# Shaping an antibody to a fibronectin type-II domain

The surface this antibody covers is a patch of aromatic side chains on short strands, ringed by loops rich in acidic and polar residues. It belongs to a fibronectin type-II domain-containing protein from Cyprinodontoidei fishes. Every structure and outcome here is a computed prediction, and none has been checked at the bench.

Target: EIRWTTYLITTTFFLLFFIHFSELYTIEGNAAGRPCMFPFFYENQWYSSCTLIDSINNQHWCSVETKFEHQTWGFCPTNSEY

Starting antibody Fv: VH: QVQLQQSGPELVRPGASVKMSCKASGYTSTSYGMHWVKQRPGQALEWIGMIGVSDGDTTLNQKFRGKATLNVDKSSNTAYMQLSSLTSEDSAVYYCARYQPMKDYWGQGTTLTVSS VL: DIQMTQSPASLSASVGETVTITCRASENIYSSLTWYQQKQGKSPQLLVYNANRLAEGVPSRFSGSGSGTQFSLKINSLQPEDFGGYFCQHIWDGIVTFGGGTKLEVK

In silico complex, binder last:
Amino acid sequence: EIRWTTYLITTTFFLLFFIHFSELYTIEGNAAGRPCMFPFFYENQWYSSCTLIDSINNQHWCSVETKFEHQTWGFCPTNSEY
Amino acid sequence: QVQLQQSGPELVRPGASVKMSCKASGYTSTSYGMHWVKQRPGQALEWIGMIGVSDGDTTLNQKFRGKATLNVDKSSNTAYMQLSSLTSEDSAVYYCARYQPMKDYWGQGTTLTVSS
Amino acid sequence: DIQMTQSPASLSASVGETVTITCRASENIYSSLTWYQQKQGKSPQLLVYNANRLAEGVPSRFSGSGSGTQFSLKINSLQPEDFGGYFCQHIWDGIVTFGGGTKLEVK
């Protein structure tokens, strides 16, 4: 019983750790420091990565919410990487 | 281009209610927030609240709870705001607005005059 | 609740002068600050987004600066069309806060 509980706790910790490392964090915008939400829905399209749609400065951006209903977004950390 | 077209001016008596509209035209998303803003003559803008057009969920400024009710009709792409128990303090221009990452859209405003 | 304090409330200047308008946020808002121009009887027009980035079509004589809690809008070499109202705005998680506004009048 205790050994099974230990394995479950350890497995959950590793999963949370990997999820954290895979997140892409925004810079600037109005949600700086929050992770991108992928996929996100914006202007009738789903995006699985940062986008240039509607960008007027050629910087990639992402939503921090699945649907863009609270207008929360930020620039992606390295424009050339996406 | 998205355009926000608001209903025309309203002249109403104190104690009445009024319902104004904001219709989005042009290419529009099925998922965004429509905001409402009040501006009394010569005064600053006040945020009233927002309604999500896909789920109808609202966030209201506490100052406007019990005063403003927000609704949306997705089939006509029109947002509505009803103001109740009108007083002279409600006389203002009311704007609808939609924000995007690097641009926004504003309606032309609806003038409300509350007069006995 | 975040408060935006804008100053000055009123400003008189002549064509060709340079003016600066400021906004202070009650807490750190990073660069989440927008500047608008509003002519009398008209809806607001976007000037600057994300504190220091010019909106499409805005002349380069406008510039925004600042981060954290202190922000400025600078207008170099004022033109006749620049007189009117100016205000800052912060948006977070769908909640909007406006500065008190600045009325820029011709001297």

Binder residues are marked HC (heavy chain) or LC (light chain), and unmarked residues are the target's. Numbering runs sequentially along each chain. Each variant is built on the working design, the best so far, which is initially the starting antibody.

1. The changes are HC Tyr27→Phe, HC Ser31→Gly and LC Tyr49→Trp. The original residues respectively hydrogen-bond to the Glu43 backbone, hydrogen-bond to Glu69 beside Phe41, and rest on Ile56. Predicted binding deteriorates sharply versus the working design. No reliable pose emerges, so lost hydroxyls and a bulkier ring are only suspects.

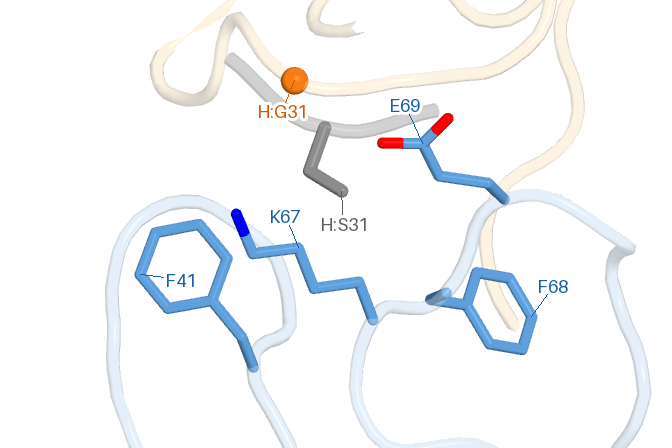
HC Ser31→Gly near Phe41 and Glu69, with the variant laid onto the earlier pose, the old side chain gray, the new orange and target residues blue. Each close-up shows one of several predicted models, with close polar atoms joined by dashes; the discussion ignores those that don't recur across predictions.

2. HC Thr30→Asp, HC Gln100→Arg and LC Trp92→Asp replace residues that hydrogen-bond to Asn44, hydrogen-bond to Tyr42 and Glu43, and lie against Asn30 and Ala31, respectively. We'd expect binding on par with the working design's. HC Arg100 forms salt bridges with Glu43 and Asp54, but HC Lys103 loses Asp54, HC Asp30 holds Asn44 only through its backbone, and LC Asp92 finds no lasting partner. Gains and losses may cancel.

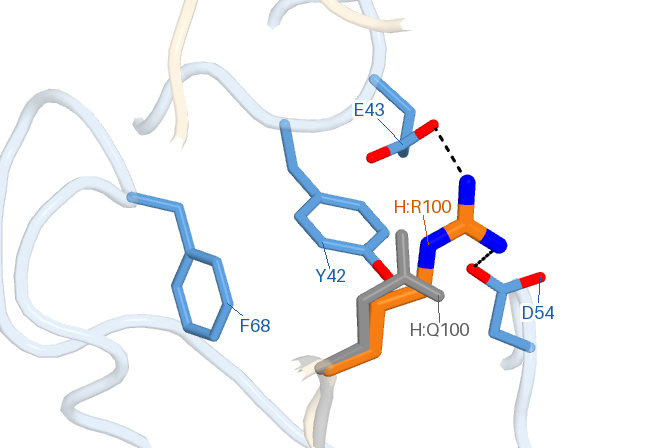
HC Gln100→Arg with Tyr42, Glu43 and Asp54.

3. HC Ser31→Arg and HC Ser54→Met replace serines that hydrogen-bond to Glu69, while LC Asn50→Leu replaces a partner of Glu28 and the Gly29 backbone. The variant is predicted to bind far less strongly. Its pose is too uncertain to read, though larger side chains may fit poorly in these polar spots.

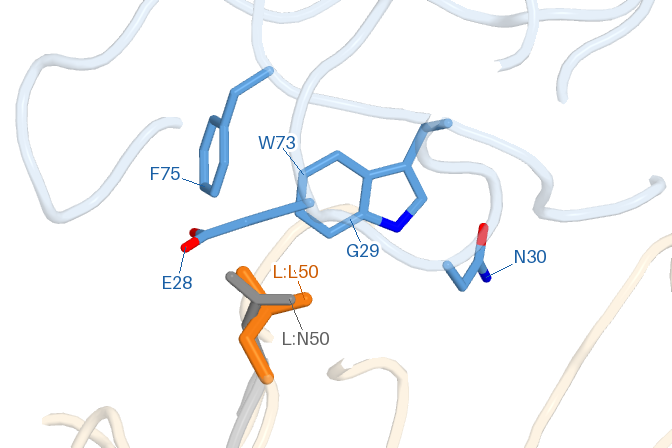
LC Asn50→Leu near Glu28, Gly29 and Asn30.

4. HC Ser54→Glu changes a hydrogen-bond partner of Glu69, and HC Tyr99→Asn removes a ring that leans on Gln71. The model points to severely impaired binding, with no dependable pose. Repulsion from Glu69 and lost packing are both plausible causes.

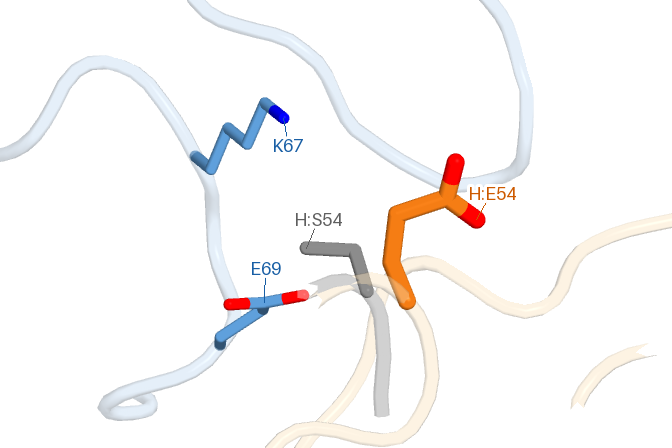
HC Ser54→Glu near Lys67 and Glu69.

5. HC Thr30→Leu alters the hydrogen-bonding partner of Asn44, and HC Asp55→Lys reverses a negative charge near Glu69. Predicted binding deteriorates. HC Leu30 has no stable contact, and HC Lys55 only grazes Glu69. HC Tyr32 gains contact with Tyr42 and Glu43, but HC Thr28 loses Asn44, HC Ser31 its bond to Glu69 and HC Arg98 its salt bridge to Glu43. Disturbing this polar network probably outweighs any relief from repulsion.

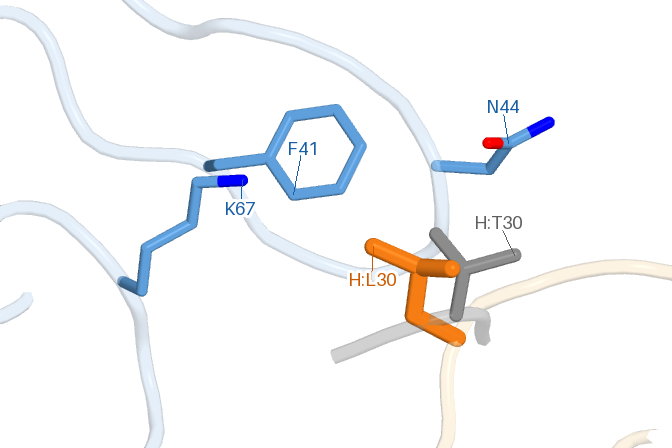
HC Thr30→Leu near Phe41 and Asn44.

6. Here the changes are HC Gln100→Lys, LC Ser32→Ala and LC Arg53→Tyr. The glutamine bonds to Tyr42 and Glu43, the serine touches Asn30, and the arginine contacts Glu28, Gln59 and Phe75. We'd expect stronger binding, and this becomes the working design. HC Lys100 bridges Glu43 and Asp54, as HC Lys103 gives up its salt bridge. LC Ala32 stays on Asn30, while LC Tyr53 hydrogen-bonds to Glu28 and Gln59 and packs against Phe75. A positive charge between acids looks favorable, but arginine made the same bridges in variant 2 without a net gain, so credit remains uncertain.

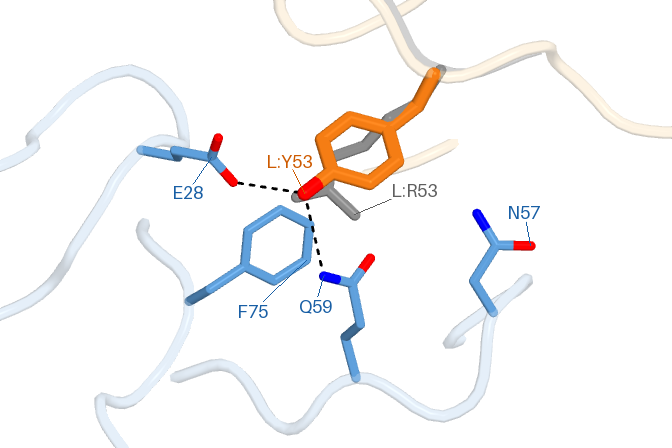
LC Arg53→Tyr with Glu28, Gln59 and Phe75.

7. HC Val53→Thr changes a residue that brushes Glu69, and LC Tyr53→Arg undoes the tyrosine beside Glu28, Gln59 and Phe75. The variant is predicted to bind about as strongly as the working design, which stays. HC Thr53 remains peripheral, and LC Arg53 recovers its salt bridge to Glu28 while keeping the other partners. Either side chain seems to suit this partly polar, partly aromatic site.

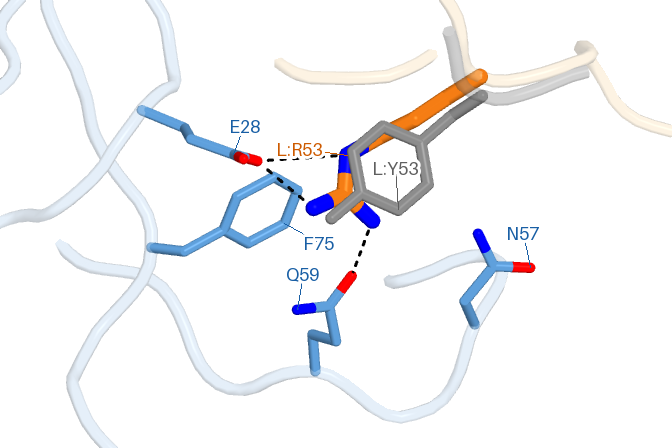
LC Tyr53→Arg with Glu28, Gln59 and Phe75.

8. LC Tyr53→Phe removes the hydroxyl that bonds to Glu28 and Gln59, and LC Ile91→Thr shrinks a residue touching Asn30 and Gln71. The model suggests essentially unaltered binding. LC Phe53 keeps only Phe75, and LC Thr91 keeps only its backbone bond to Asn30. The hydroxyl looks dispensable, although new contacts from HC Gly33 and LC Trp92 may compensate.

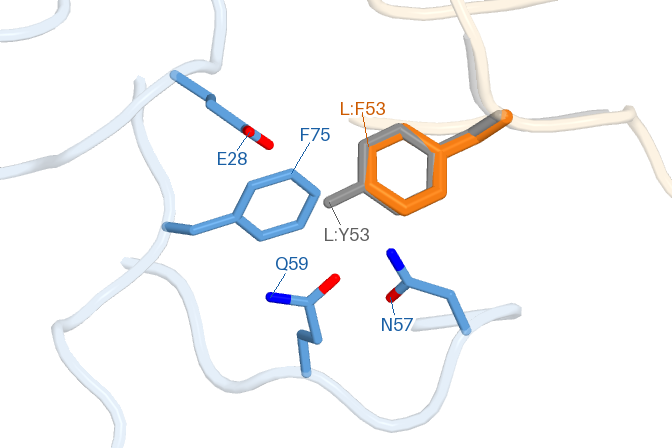
LC Tyr53→Phe with Glu28, Gln59 and Phe75.

9. HC Tyr27→Pro, HC Thr30→Val and LC Gly94→Pro replace hydrogen-bond partners of Glu43, Asn44 and the His70 backbone, respectively. Predicted binding deteriorates steeply. All those bonds disappear, and a new salt bridge from LC Asp93 to Arg34 does not make up for them. Valine lacks threonine's hydroxyl, while proline has no backbone NH and restricts loop shape, so each could contribute.

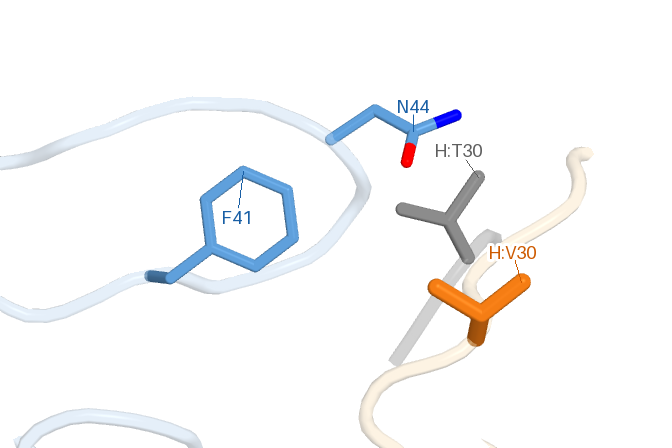
HC Thr30→Val near Phe41 and Asn44.

10. HC Ser29→Ile, LC Ala32→Gly and LC Tyr49→Met alter residues resting on Glu43, Asn30 and Ile56, respectively. We'd expect much weaker binding. LC Met49 still meets Ile56, and LC Gly32 gains a backbone bond to Gly29. HC Ile29, however, loses contact, and HC Thr28 and HC Thr30 lose their backbone bonds to Asn44, suggesting that the first heavy-chain loop shifts.

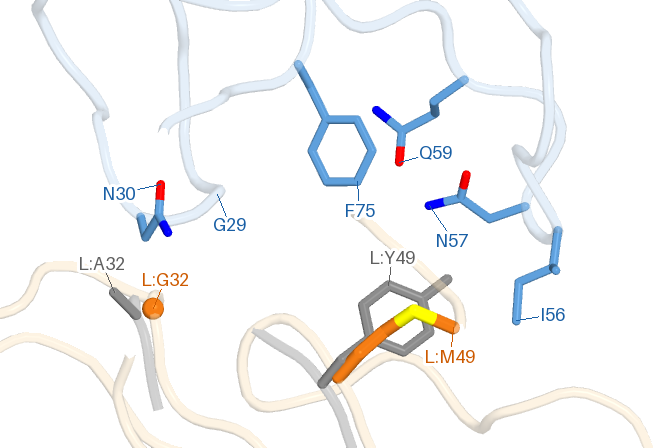
LC Tyr49→Met and LC Ala32→Gly with Gly29, Asn30 and Ile56.

11. HC Tyr32→Ile and HC Gly33→Glu change residues that skim Glu69, and HC Ser54→Asp changes one that hydrogen-bonds to it. The variant is predicted to bind far less strongly. HC Asp54 gains a salt bridge to Lys67, but both new acids sit against Glu69, and HC Ile32 has no steady partner. Crowded negative charge and lost backbone bonds to Asn44 probably both hurt.

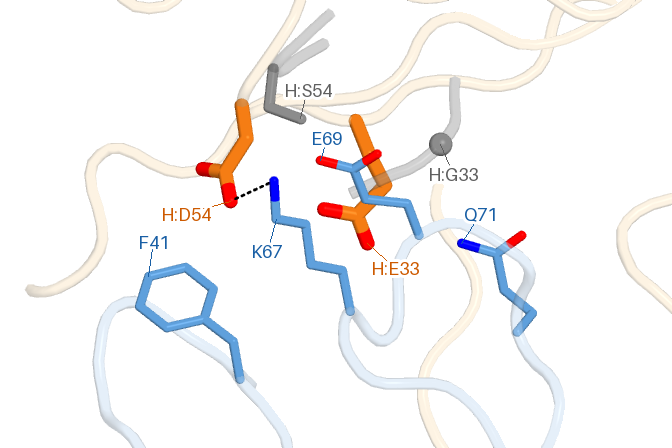
HC Ser54→Asp and HC Gly33→Glu with Lys67, Glu69 and Gln71.

12. HC Gly33→Ala adds a methyl near Glu69 and Gln71, while HC Tyr99→Arg and LC Tyr49→Lys replace rings lying on Gln71 and Ile56. The model indicates badly impaired binding and offers no trustworthy pose. Flexible, charged side chains may be poor substitutes for those rings.

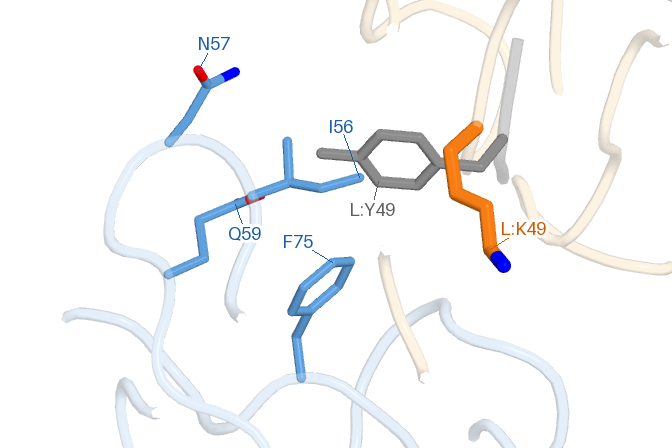
LC Tyr49→Lys near Ile56, Asn57 and Gln59.

13. HC Ser29→Ile, at the Glu43 contact, returns with LC Tyr53→Glu, beside Glu28, Gln59 and Phe75. Predicted binding deteriorates. HC Ile29 only brushes Asn44, and LC Glu53 loses both Glu28 and Phe75. An acid probably suits neither neighbor, though the isoleucine may share the blame.

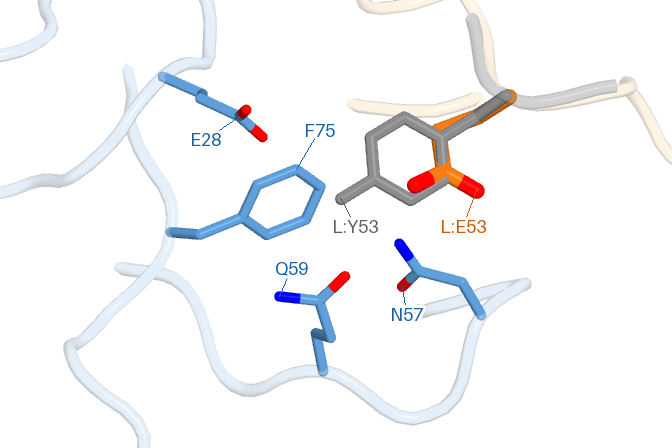
LC Tyr53→Glu near Glu28, Gln59 and Phe75.

14. LC Ile91→Leu reshapes a residue touching Asn30 and Gln71, and LC Trp92→Ser removes a ring that now only skims Asn30, Arg34 and Thr72. We'd expect stronger binding, and both changes join the working design. LC Leu91 keeps the backbone bond to Asn30, and LC Ser92 makes little contact. Next door, LC Asp93 gains a salt bridge to Arg34 and packs against Thr72, perhaps because the loop has more room.

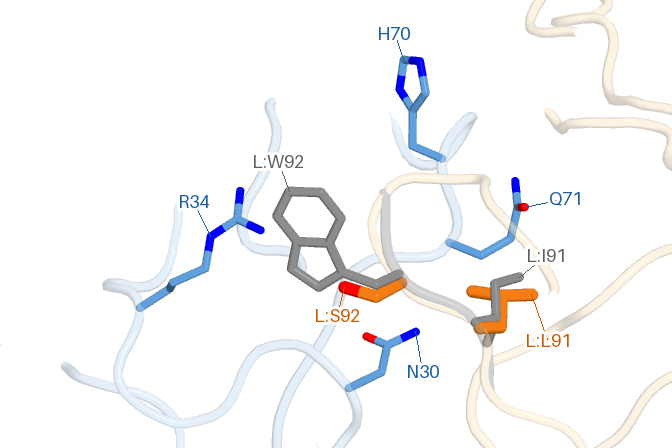
LC Ile91→Leu and LC Trp92→Ser with Asn30, Arg34 and Gln71.

15. HC Gly52→Asp changes a residue that grazes Glu69, while HC Asp104→Ser and LC Ala55→Gly change residues with no lasting target contact. The variant is predicted to bind more strongly and becomes the working design. None of the new residues adds a firm contact. HC Asp55 no longer crowds Glu69, but HC Ser54 also loses its bond there, so the contacts leave the gain unexplained.

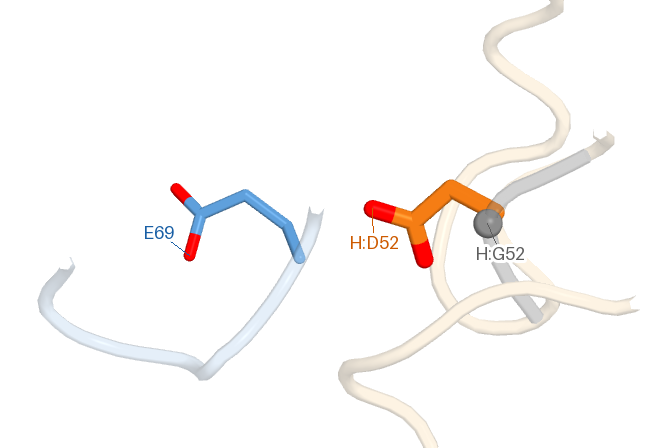
HC Gly52→Asp near Glu69.

16. HC Ser31→Asp changes the Phe41 contact, HC Gly33→His adds bulk near Gln71, and LC Ser31→Arg lengthens a residue skimming Glu28 and Gly29. The model points to impaired binding. Yet HC Asp31 keeps Phe41, HC His33 hydrogen-bonds to Gln71 and the Glu69 backbone, and LC Arg31 forms a salt bridge with Glu28. These contacts do not explain the loss; strain or the cost of burying polar groups might.

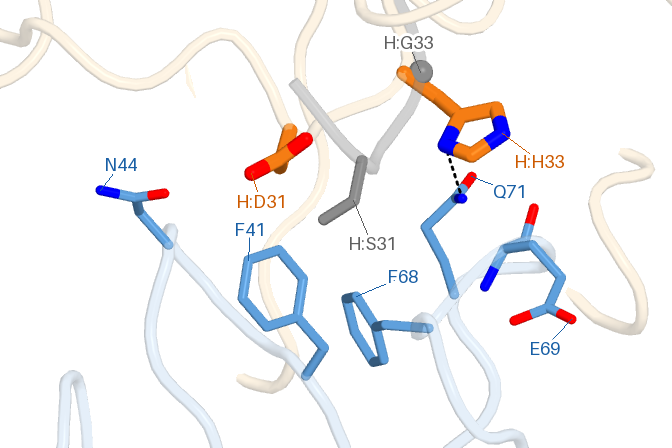
HC Ser31→Asp and HC Gly33→His with Phe41, Glu69 and Gln71, the old binder laid onto the new pose.

17. HC Ser31→Tyr enlarges the residue on Phe41, and LC Ser92→Tyr enlarges one that brushes Asn30 and Thr72. Predicted binding holds roughly steady, and the working design stays. HC Tyr31 also reaches Lys67. LC Tyr92 packs against Asn30, Ala31 and Thr72 and hydrogen-bonds to Arg34, but LC Asp93 loses its salt bridge there, possibly an even trade.

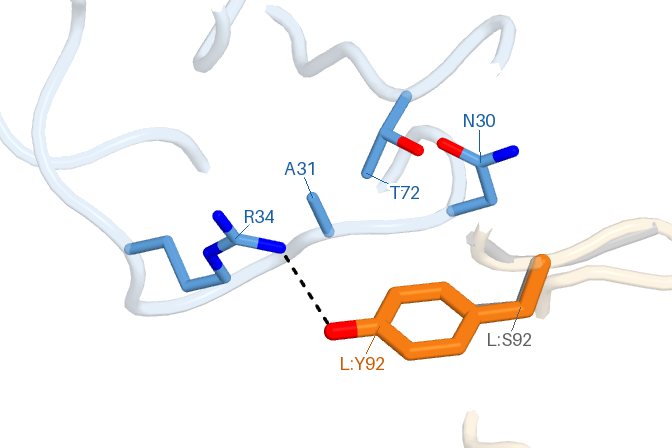
LC Ser92→Tyr with Asn30, Ala31, Arg34 and Thr72.

18. HC Lys100→Asn removes the charge paired with Asp54, LC Tyr53→Arg revisits the site at Glu28 and Phe75, and LC Ser92→Pro alters a light contact with Asn30 and Thr72. We'd expect weaker binding. HC Asn100 bonds to Tyr42 instead, LC Arg53 pairs with Glu28, and LC Pro92 loses touch. Since that arginine was tolerated in variant 7, the lost salt bridge or the proline is the likelier cause.

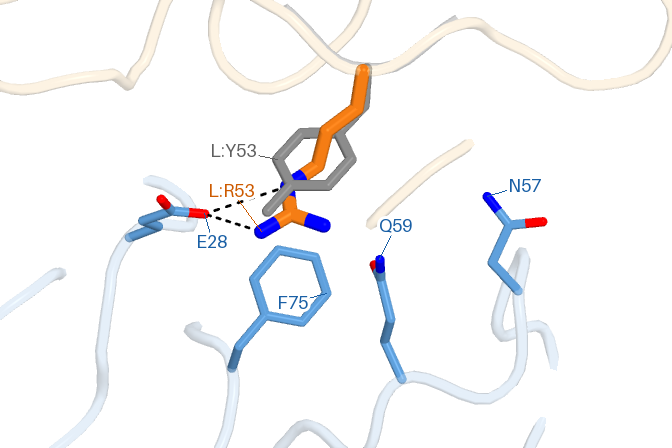
LC Tyr53→Arg with Glu28, Gln59 and Phe75.

The best design overall is variant 15, predicted to bind far better than the start, with a confidently modelled interface. It carries HC Gly52→Asp, HC Gln100→Lys, HC Asp104→Ser, LC Ser32→Ala, LC Arg53→Tyr, LC Ala55→Gly, LC Ile91→Leu and LC Trp92→Ser.

Final design: VH: QVQLQQSGPELVRPGASVKMSCKASGYTSTSYGMHWVKQRPGQALEWIGMIDVSDGDTTLNQKFRGKATLNVDKSSNTAYMQLSSLTSEDSAVYYCARYKPMKSYWGQGTTLTVSS VL: DIQMTQSPASLSASVGETVTITCRASENIYSALTWYQQKQGKSPQLLVYNANYLGEGVPSRFSGSGSGTQFSLKINSLQPEDFGGYFCQHLSDGIVTFGGGTKLEVK

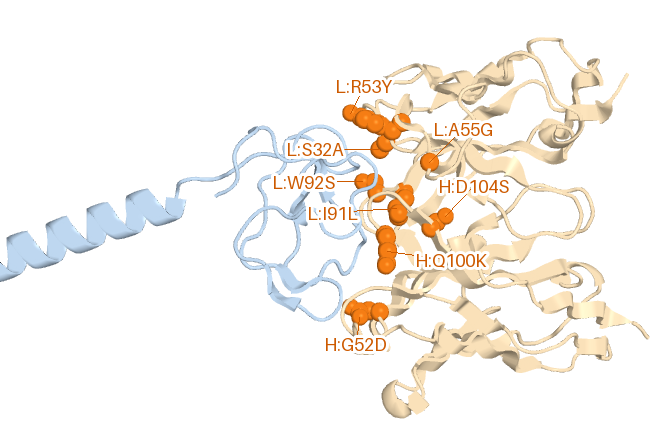
The final complex, with the target pale blue, the binder pale orange and side chains that differ from the start as orange spheres.

So what does this target want? The predictions favor a nonpolar center, with HC Pro101 against Tyr42, Trp61, Phe68 and Trp73, and HC Met102 against Ile56, Trp61, Trp73 and Phe75. Neither was varied, so their importance is inferred from contacts. Around them, the favored design sets positive charges against acids, HC Arg98 at Glu43 and HC Lys100 at Asp54, and pairs LC Asp93 with Arg34. LC position 53 appears to need a side chain that reaches Phe75, whether tyrosine, phenylalanine or arginine. Hydrogen bonds from HC His35 to Gln71, LC Asn50 to Gly29, LC Leu91 to Asn30 and LC Gly94 to His70 complete the rim.

The predictions also favor keeping the rings of HC Tyr27, HC Tyr99 and LC Tyr49, and the small HC Ser29, HC Gly33 and HC Ser54. Every variant replacing one fares worse, though always with other changes present. Be wary of nonpolar residues at HC position 30, prolines in the contact loops, and acids pressed against Glu28 or Glu69. Extra contacts at the rim do not by themselves bring stronger predicted binding.